# Designing a Nanobody Against Stage VI Sporulation Protein F

How does a small binder hold a surface that is greasy in the middle and polar at the rim? The target is Stage VI sporulation protein F from Eubacteriales. Its site is mostly helical, with leucine, valine and methionine side chains flanked by lysine, arginine, glutamine and glutamate. A binder has to cover the apolar part without stranding charge there, and still satisfy the polar edge.

All structures and outcomes here are computed, not measured; no experiment stands behind any statement about binding.

Target sequence: MEFNTQDMNRMSQIARQMQGKSEDEVVRELARMIRSGEGGLTPAKAEQMLRTVLPMLNNEQRRKIQKLIRELQ

The starting binder is a nanobody, which meets the target through three loops, CDR1, CDR2 and CDR3. Residues are numbered sequentially along each chain as shown.

Starting binder sequence: QVQLAESGGGLVQPGGSLRLSCSASGGTFGIILMGWYRQAPGKQRELVASILMILGGSTNYADSVKGRFTISRDNVEKRVYLEMNNLKPEDTAVYYCNAISLSGSYWGQGTQVTVSS

Folding the sequences together gives this model.
Amino acid sequence: MEFNTQDMNRMSQIARQMQGKSEDEVVRELARMIRSGEGGLTPAKAEQMLRTVLPMLNNEQRRKIQKLIRELQ
Amino acid sequence: QVQLAESGGGLVQPGGSLRLSCSASGGTFGIILMGWYRQAPGKQRELVASILMILGGSTNYADSVKGRFTISRDNVEKRVYLEMNNLKPEDTAVYYCNAISLSGSYWGQGTQVTVSS
Repeated sequence: MEFNTQDMNRMSQIARQMQGKSEDEVVRELARMIRSGEGGLTPAKAEQMLRTVLPMLNNEQRRKIQKLIRELQ
Repeated sequence: QVQLAESGGGLVQPGGSLRLSCSASGGTFGIILMGWYRQAPGKQRELVASILMILGGSTNYADSVKGRFTISRDNVEKRVYLEMNNLKPEDTAVYYCNAISLSGSYWGQGTQVTVSS
């Protein structure tokens, strides 16, 4: 069964809900979820971790992560 | 905590192929990036390939492996694969799976790939 545990994973649930949506829509939805404070995650903590990843990314990957960082600010 | 399990390493002749697999378990919420690094004796660990686990799955490859290696992911399970084709002796190394999440950076124990006649 392809989907038997992914309902417990918020990121997997978001990916399924976002099928067919634009990249910008997905970025806004991820930022909105983080901003809501669920699971004790804050925009500041998320931004810090996302920035830790930036040096490991190529230009296209970085562009996408930077969109998310901007939406958290 | 995220636990990473690697498989697929081994001994292969030049020109041959291997497929590495890495699965993530435990607290897999918030995994952003997964990928493969390698370290040959006496050398620094270097990026081989990475893939975003969010935002559409963009990939990144070291120049030395472009066109020969392919990273992919299973969107349902937190798993990534590295298909390695046209292997060369210079690809000989321990290959490590890496996952970056909102909670930290995690590494597998490594799997040996040896390319030799």

## 1. L33->F/N98->L/I100->L

Problem: L33 sits in CDR1; N98 and I100 sit in CDR3. The changes bring in an aromatic ring, swap an amide for a greasy chain, and reshape a branched one. Indicate whether L33->F/N98->L/I100->L raises, lowers or preserves binding to the target.

Solution: It is predicted to lower it, by a wide margin. In the parent sequence, L33 packs against the target's L57, I100 covers V53 and M56, and N98 only brushes M56. With all three changes, the model finds no reliable placement. The added bulk may disturb a close fit, but the three changes cannot be separated.

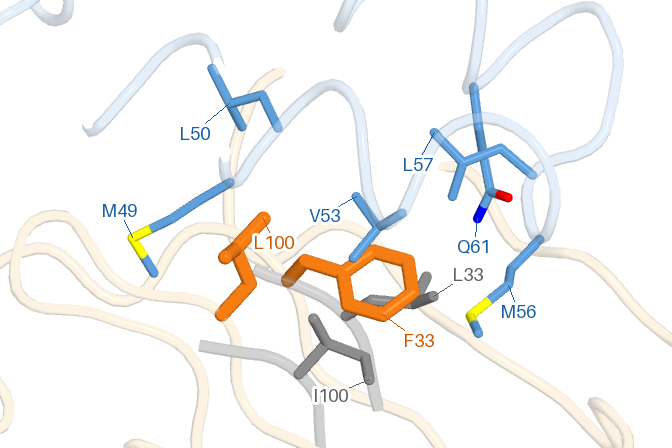
Close-up of L33->F and I100->L, with old side chains gray, new ones orange and the target's residues blue, among them V53, M56 and L57. Dashes in these pictures mark polar contacts in a single prediction; a bond that most other predictions lack is treated as absent in the text.

## 2. L33->R/S101->I

Problem: CDR1 position 33 trades a greasy side chain for a long, positively charged one, while CDR3 position 101 goes from small and polar to branched and apolar. If L33->R/S101->I were made, would you call the result a stronger or weaker binder?

Solution: Much weaker, according to the prediction. L33 rests on the target's L57, and S101 lies only loosely near M49. The design loses any dependable pose. A likely contributor is arginine's charge, which is poorly suited to a leucine neighbor, though S101->I may share the blame.

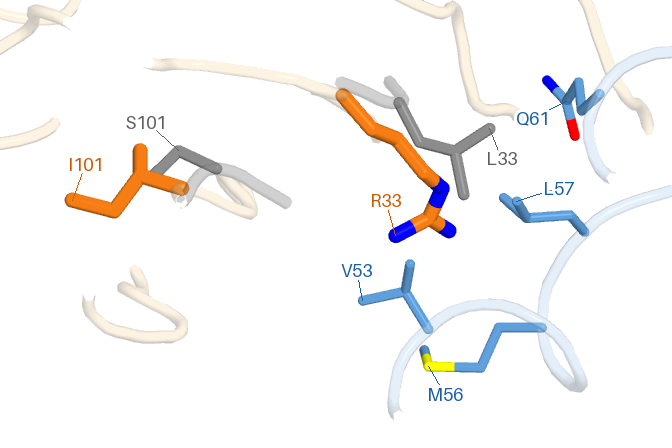
Close-up of L33->R and S101->I, with the target's V53, M56, L57 and Q61.

## 3. L52->F/T59->Y

Problem: Both positions are in CDR2, and both changes install a larger aromatic side chain. Tag the L52->F/T59->Y variant as better, worse or tie.

Solution: Worse, and the predicted drop is large. L52 lies across the target's Q61, K64 and I65, while the backbone of T59 hydrogen-bonds to N58. Neither contact can be counted on in the new design. Two larger side chains may simply be too much for this edge, but the pair does not show which one matters.

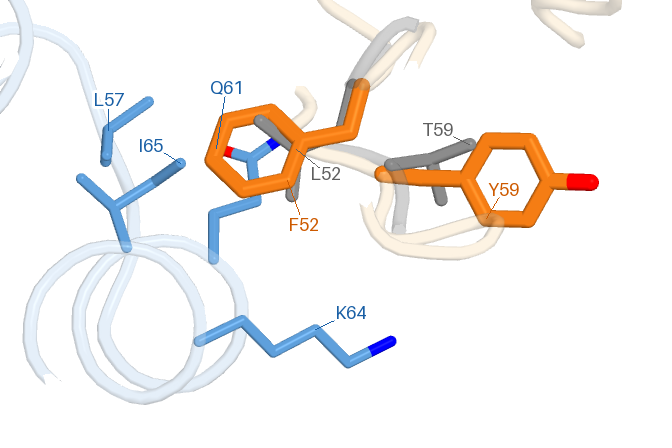
Close-up of L52->F and T59->Y, laid onto the earlier design's pose, with the target's L57, Q61, K64 and I65.

## 4. I32->L/L52->Y/L102->F

Problem: One change falls in each loop: a subtle reshaping in CDR1, and an aromatic ring in both CDR2 and CDR3. Indicate whether I32->L/L52->Y/L102->F raises, lowers or preserves binding.

Solution: Binding is predicted to fall sharply. The parent sequence sets I32 against the target's L50, L52 against Q61, K64 and I65, and L102 against L41. The model cannot place the triple variant with confidence. Three contact residues change at once, so no single cause can be named.

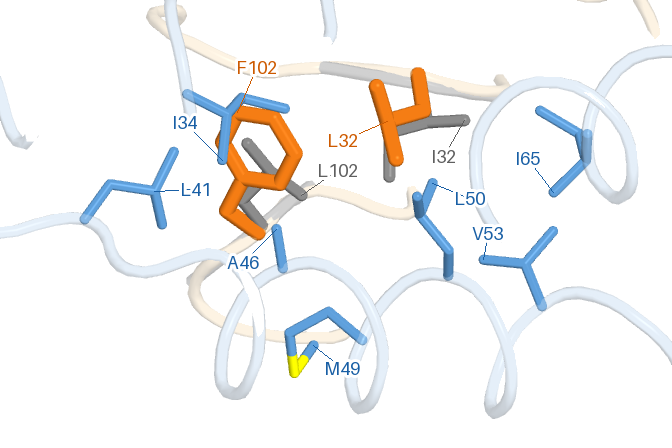
Close-up of I32->L and L102->F, laid onto the earlier design's pose, with the target's L41, A46, M49 and L50 among the residues drawn.

## 5. L33->G/L102->F

Problem: In CDR1, position 33 loses its side chain entirely; in CDR3, position 102 gains a ring. Would L33->G/L102->F make a stronger or a weaker binder?

Solution: Weaker by far, the model predicts. L33 packs on the target's L57 and L102 on L41, and the variant keeps no trustworthy pose. Glycine has no side chain to cover L57, which probably hurts. The part played by phenylalanine stays unknown.

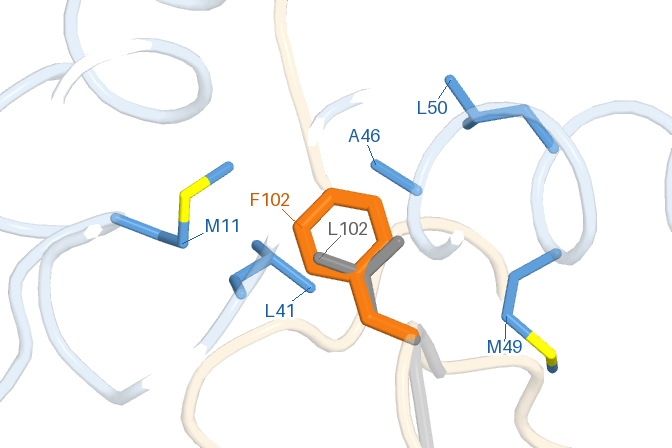
Close-up of L102->F, laid onto the earlier design's pose, with the target's M11, L41, A46, M49 and L50.

## 6. S58->G/I100->V/L102->P

Problem: S58 in CDR2 loses its side chain, I100 in CDR3 is trimmed slightly, and L102, also in CDR3, becomes the rigid proline. Tag this variant as better, worse or tie.

Solution: Worse, by a plain predicted margin. Here the pose survives, so the contacts can be compared. G58 keeps the backbone hydrogen bond to the target's Q61. V100 still packs on V53 but gives up M56, P102 trades L41 for A46, and the unchanged L55 loses V26. The smaller apolar side chains probably cover less of the greasy surface.

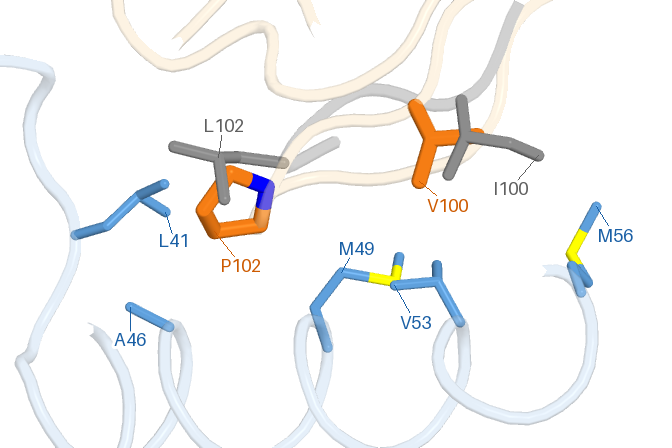
Close-up of I100->V and L102->P, with the target's L41, A46, M49, V53 and M56.

## 7. S50->H/L52->A

Problem: Two CDR2 positions change: S50 becomes a larger, ring-bearing polar residue, and L52 shrinks to a single methyl group. Does S50->H/L52->A raise, lower or preserve binding?

Solution: It lowers binding strongly, by prediction. S50 hydrogen-bonds to the target's Q61, and L52 packs on Q61, K64 and I65. No secure pose remains. Alanine offers much less apolar surface than leucine, a reasonable partial explanation, though histidine arrives at the same time.

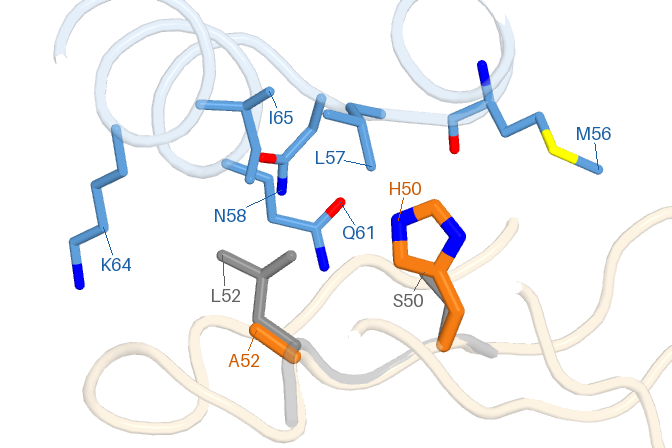
Close-up of S50->H and L52->A, laid onto the earlier design's pose, with the target's N58, Q61, K64 and I65 among the residues drawn.

## 8. S50->A/S101->V

Problem: Two serines lose their hydroxyl groups, one in CDR2 and one in CDR3. If S50->A/S101->V were made, would the binder be stronger or weaker?

Solution: Much weaker, as modelled. S50 hydrogen-bonds to the target's Q61, while S101 has only a glancing contact with M49. The variant cannot be placed reliably. Alanine's side chain cannot form a hydrogen bond, so the loss of that link may matter, but S101->V is not ruled out.

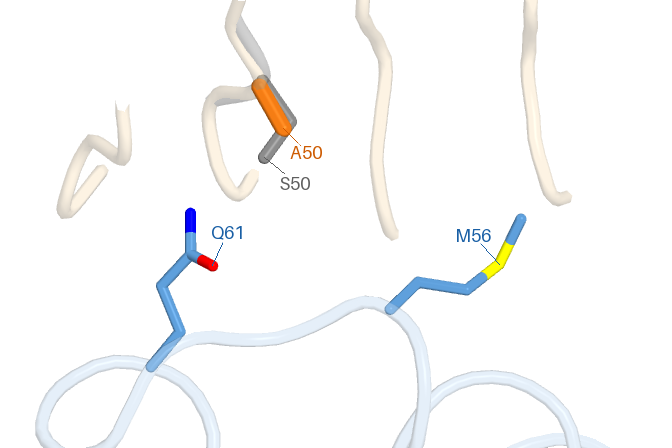
Close-up of S50->A, laid onto the earlier design's pose, with the target's M56 and Q61.

## 9. L52->Y/L55->I/S103->K

Problem: CDR2 receives a tyrosine at 52 and a differently branched side chain at 55, while CDR3 gains a positive charge at 103. Better, worse or tie?

Solution: Worse, with a large predicted loss. L52 covers the target's Q61, K64 and I65. L55 packs on V26, V27, L30 and K64, and its backbone hydrogen-bonds to K64. S103 has no lasting target contact. The variant yields no firm pose, perhaps because two apolar contact residues change together.

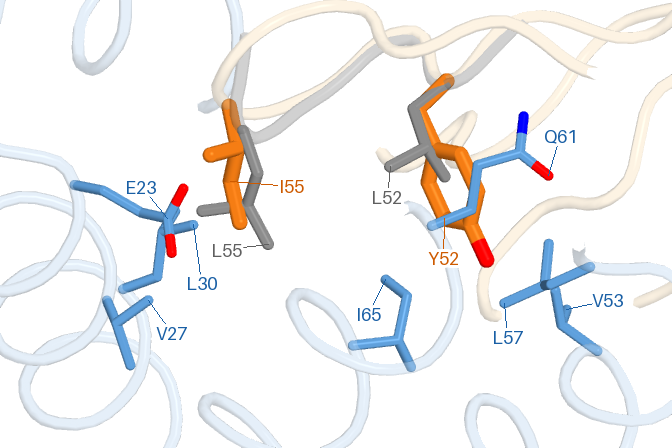
Close-up of L52->Y and L55->I, laid onto the earlier design's pose, with the target's V27, L30, Q61 and I65 among the residues drawn.

## 10. L33->V/L55->G

Problem: L33 in CDR1 becomes slightly smaller, and L55 in CDR2 loses its whole side chain. Indicate whether binding rises, falls or holds.

Solution: It falls a long way, according to the model. L33 packs on the target's L57, and L55 reaches V26, V27, L30 and K64. Confidence in the pose disappears. Glycine cannot supply the apolar cover that L55 gives, which likely contributes, although L33->V is also present.

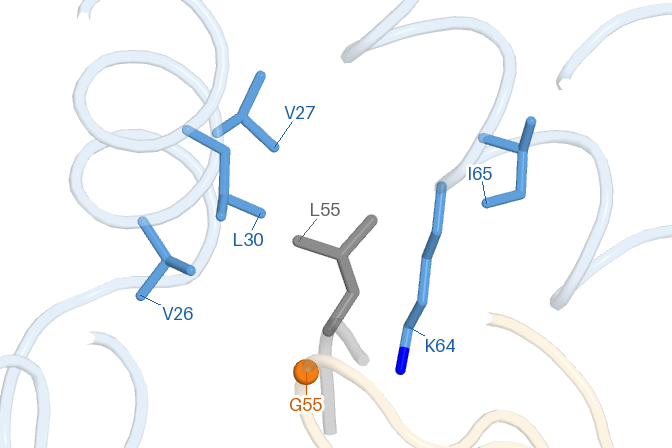
Close-up of L55->G, laid onto the earlier design's pose, with the target's V26, V27, L30, K64 and I65.

## 11. L52->S/S58->T

Problem: Within CDR2, a greasy side chain becomes small and polar, and a serine gains a methyl group. Stronger or weaker?

Solution: Weaker, with a large predicted drop. L52 packs on the target's Q61, K64 and I65, and the backbone of S58 hydrogen-bonds to Q61. The new design has no dependable pose. Serine is too small and polar to replace leucine's apolar cover, a plausible reason that leaves the effect of S58->T open.

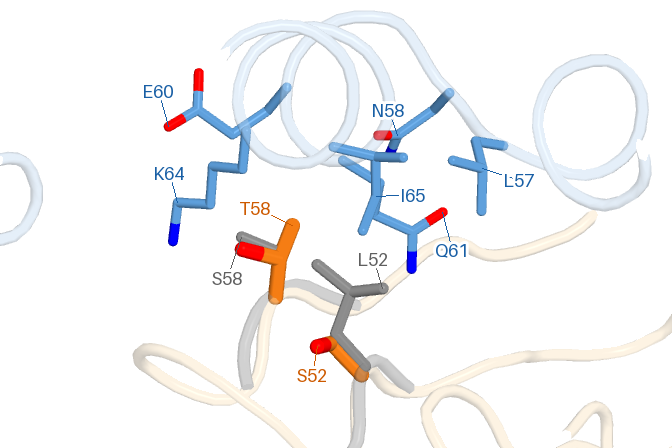
Close-up of L52->S and S58->T, laid onto the earlier design's pose, with the target's N58, Q61, K64 and I65 among the residues drawn.

## 12. I51->W/L52->Q

Problem: Neighboring CDR2 residues change, one to the bulkiest side chain and the other to a polar amide. Tag I51->W/L52->Q as better, worse or tie.

Solution: Worse, and heavily so by prediction. I51 only grazes the target's Q61, whereas L52 packs on Q61, K64 and I65. The variant has no well-defined placement. Glutamine's polarity suits the apolar side of this contact less well, but tryptophan's bulk next door could matter as much.

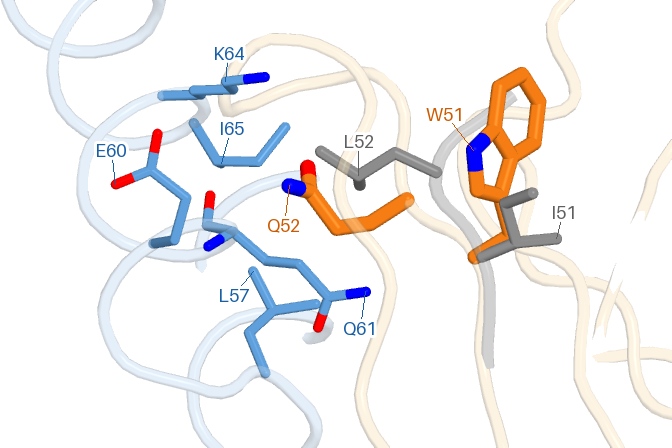
Close-up of I51->W and L52->Q, laid onto the earlier design's pose, with the target's L57, E60, Q61, K64 and I65.

## 13. I51->T/S101->T

Problem: Threonine, mid-sized and polar, enters CDR2 at 51 and CDR3 at 101. Does this raise, lower or preserve binding?

Solution: It raises binding, by a plain predicted margin, and the design becomes the new parent sequence. T51 still only skims the target's Q61, and T101 stays just as loosely near M49. The contacts do not explain the gain, and the two changes cannot be told apart.

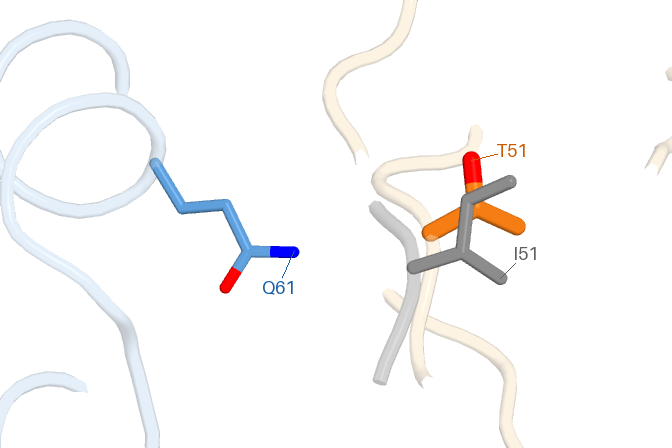
Close-up of I51->T, with the target's Q61.

## 14. N98->F/I100->E

Problem: Starting from the threonine-bearing parent sequence, CDR3 gains an aromatic ring at 98 and a negative charge at 100. Would the result be a stronger or a weaker binder?

Solution: Weaker, the prediction says, by a plain margin. This happens despite added contact: F98 now packs on the target's M56, as does the binder's unchanged Y37, and E100 still lies against V53 and M56. A charge beside those apolar side chains is probably costly.

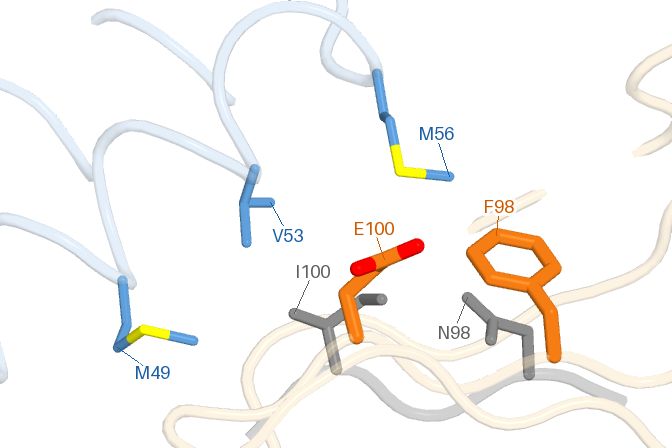
Close-up of N98->F and I100->E, with the target's M49, V53 and M56.

## 15. I31->S/I100->S/L102->W

Problem: I31 in CDR1 and I100 in CDR3 both become small and polar, while L102 in CDR3 becomes a large aromatic. Better, worse or tie?

Solution: Better, with a large predicted gain, so this is the new parent sequence. W102 packs on the target's L41, A46 and L50, though it gives up the I34 contact of L102. S100 only touches V53 and M56 lightly, but L33 now packs on both, and I32 gains M49. Position 31 has no steady contact before or after. L55 loses V26, and S58 loses K64. Tryptophan's broad apolar surface may suit this patch, but the gain belongs to all three changes together.

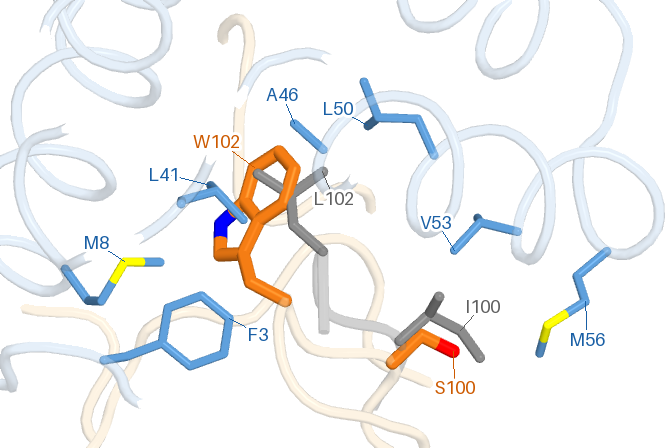
Close-up of I100->S and L102->W, with the target's L41, A46, L50, V53 and M56 among the residues drawn.

## 16. S58->G/W102->L

Problem: CDR2 position 58 loses its side chain, and CDR3 position 102 returns from tryptophan to leucine. Does binding rise, fall or hold?

Solution: It drops steeply, by prediction. L102 keeps the target's L41 but loses A46 and L50. I32 also loses M49, and L55 loses L68. G58 retains its backbone hydrogen bond to Q61. Leucine's smaller apolar surface is a likely factor, though S58->G may add to the damage.

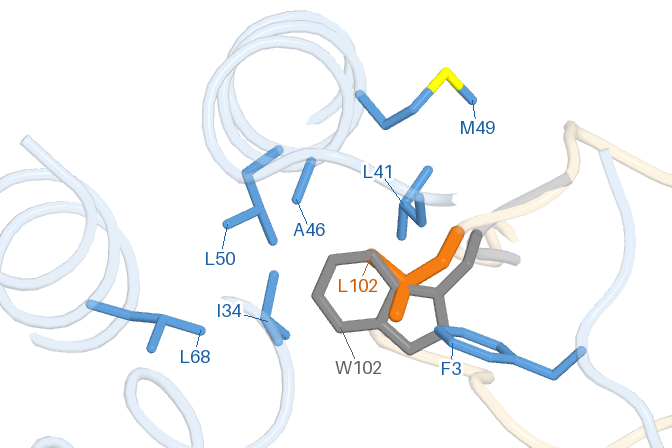
Close-up of W102->L, with the target's L41, A46, M49, L50 and L68 among the residues drawn.

## 17. S50->A/T59->A/T101->M

Problem: Two CDR2 residues are cut back to alanine, and T101 in CDR3 becomes a long, greasy methionine. Stronger or weaker?

Solution: Much weaker, in the model's estimate. S50 hydrogen-bonds to the target's Q61, the backbone of T59 hydrogen-bonds to N58, and T101 sits loosely near M49. The pose is no longer reliable. Losing the serine hydroxyl may contribute, but the three changes are not separated.

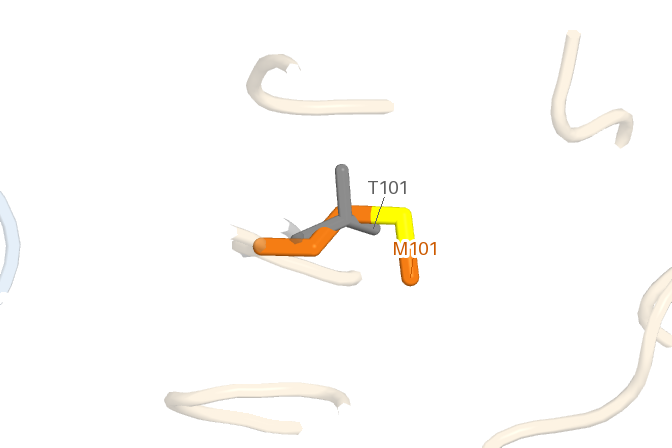
Close-up of T101->M, laid onto the earlier design's pose, with no target residue close enough to be drawn.

## The Resulting Design

The best design is the one from problem 15. It carries I31->S, I51->T, I100->S, S101->T and L102->W, and is predicted to bind far better than the starting sequence.

Final binder sequence: QVQLAESGGGLVQPGGSLRLSCSASGGTFGSILMGWYRQAPGKQRELVASTLMILGGSTNYADSVKGRFTISRDNVEKRVYLEMNNLKPEDTAVYYCNASTWSGSYWGQGTQVTVSS

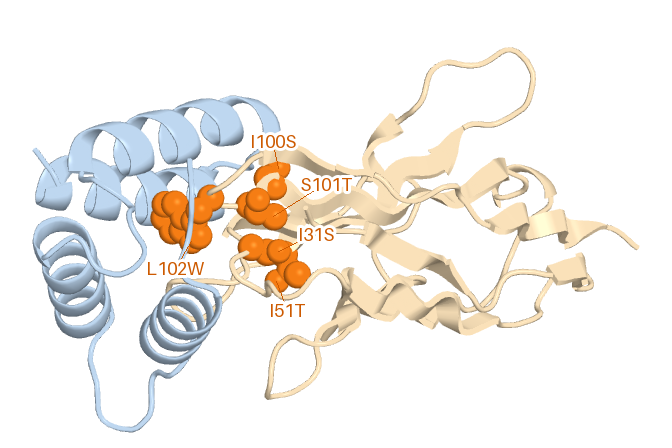
The whole final complex, with the target pale blue, the binder pale orange, and the side chains that differ from the start shown as orange spheres.

## What This Target Wants From a Binder

The predictions favor apolar side chains at four binder positions. L33 faces the target's V53, M56 and L57; I32 faces M49, L50 and V53; L52 and L55 cover the region around K64 and I65. Every replacement tried at these positions sits in a losing design, always alongside other changes, so keeping the originals is the cautious choice.

At position 102, they favor tryptophan over L41, A46 and L50. Leucine, phenylalanine and proline appear only in weaker variants, again in company. Position 100 seems able to give up its greasy side chain when W102 is present, while glutamate there looks unhelpful.

At the polar rim, S50 is worth keeping for its hydrogen bond to Q61, and S58 and T59 for their backbone bonds to Q61 and N58. Threonine at 51 and 101 is favored as a pair, for reasons the contacts do not reveal.

What to avoid, on this evidence, is charge against the apolar patch, trimming the leucines, and changing several contact residues at once.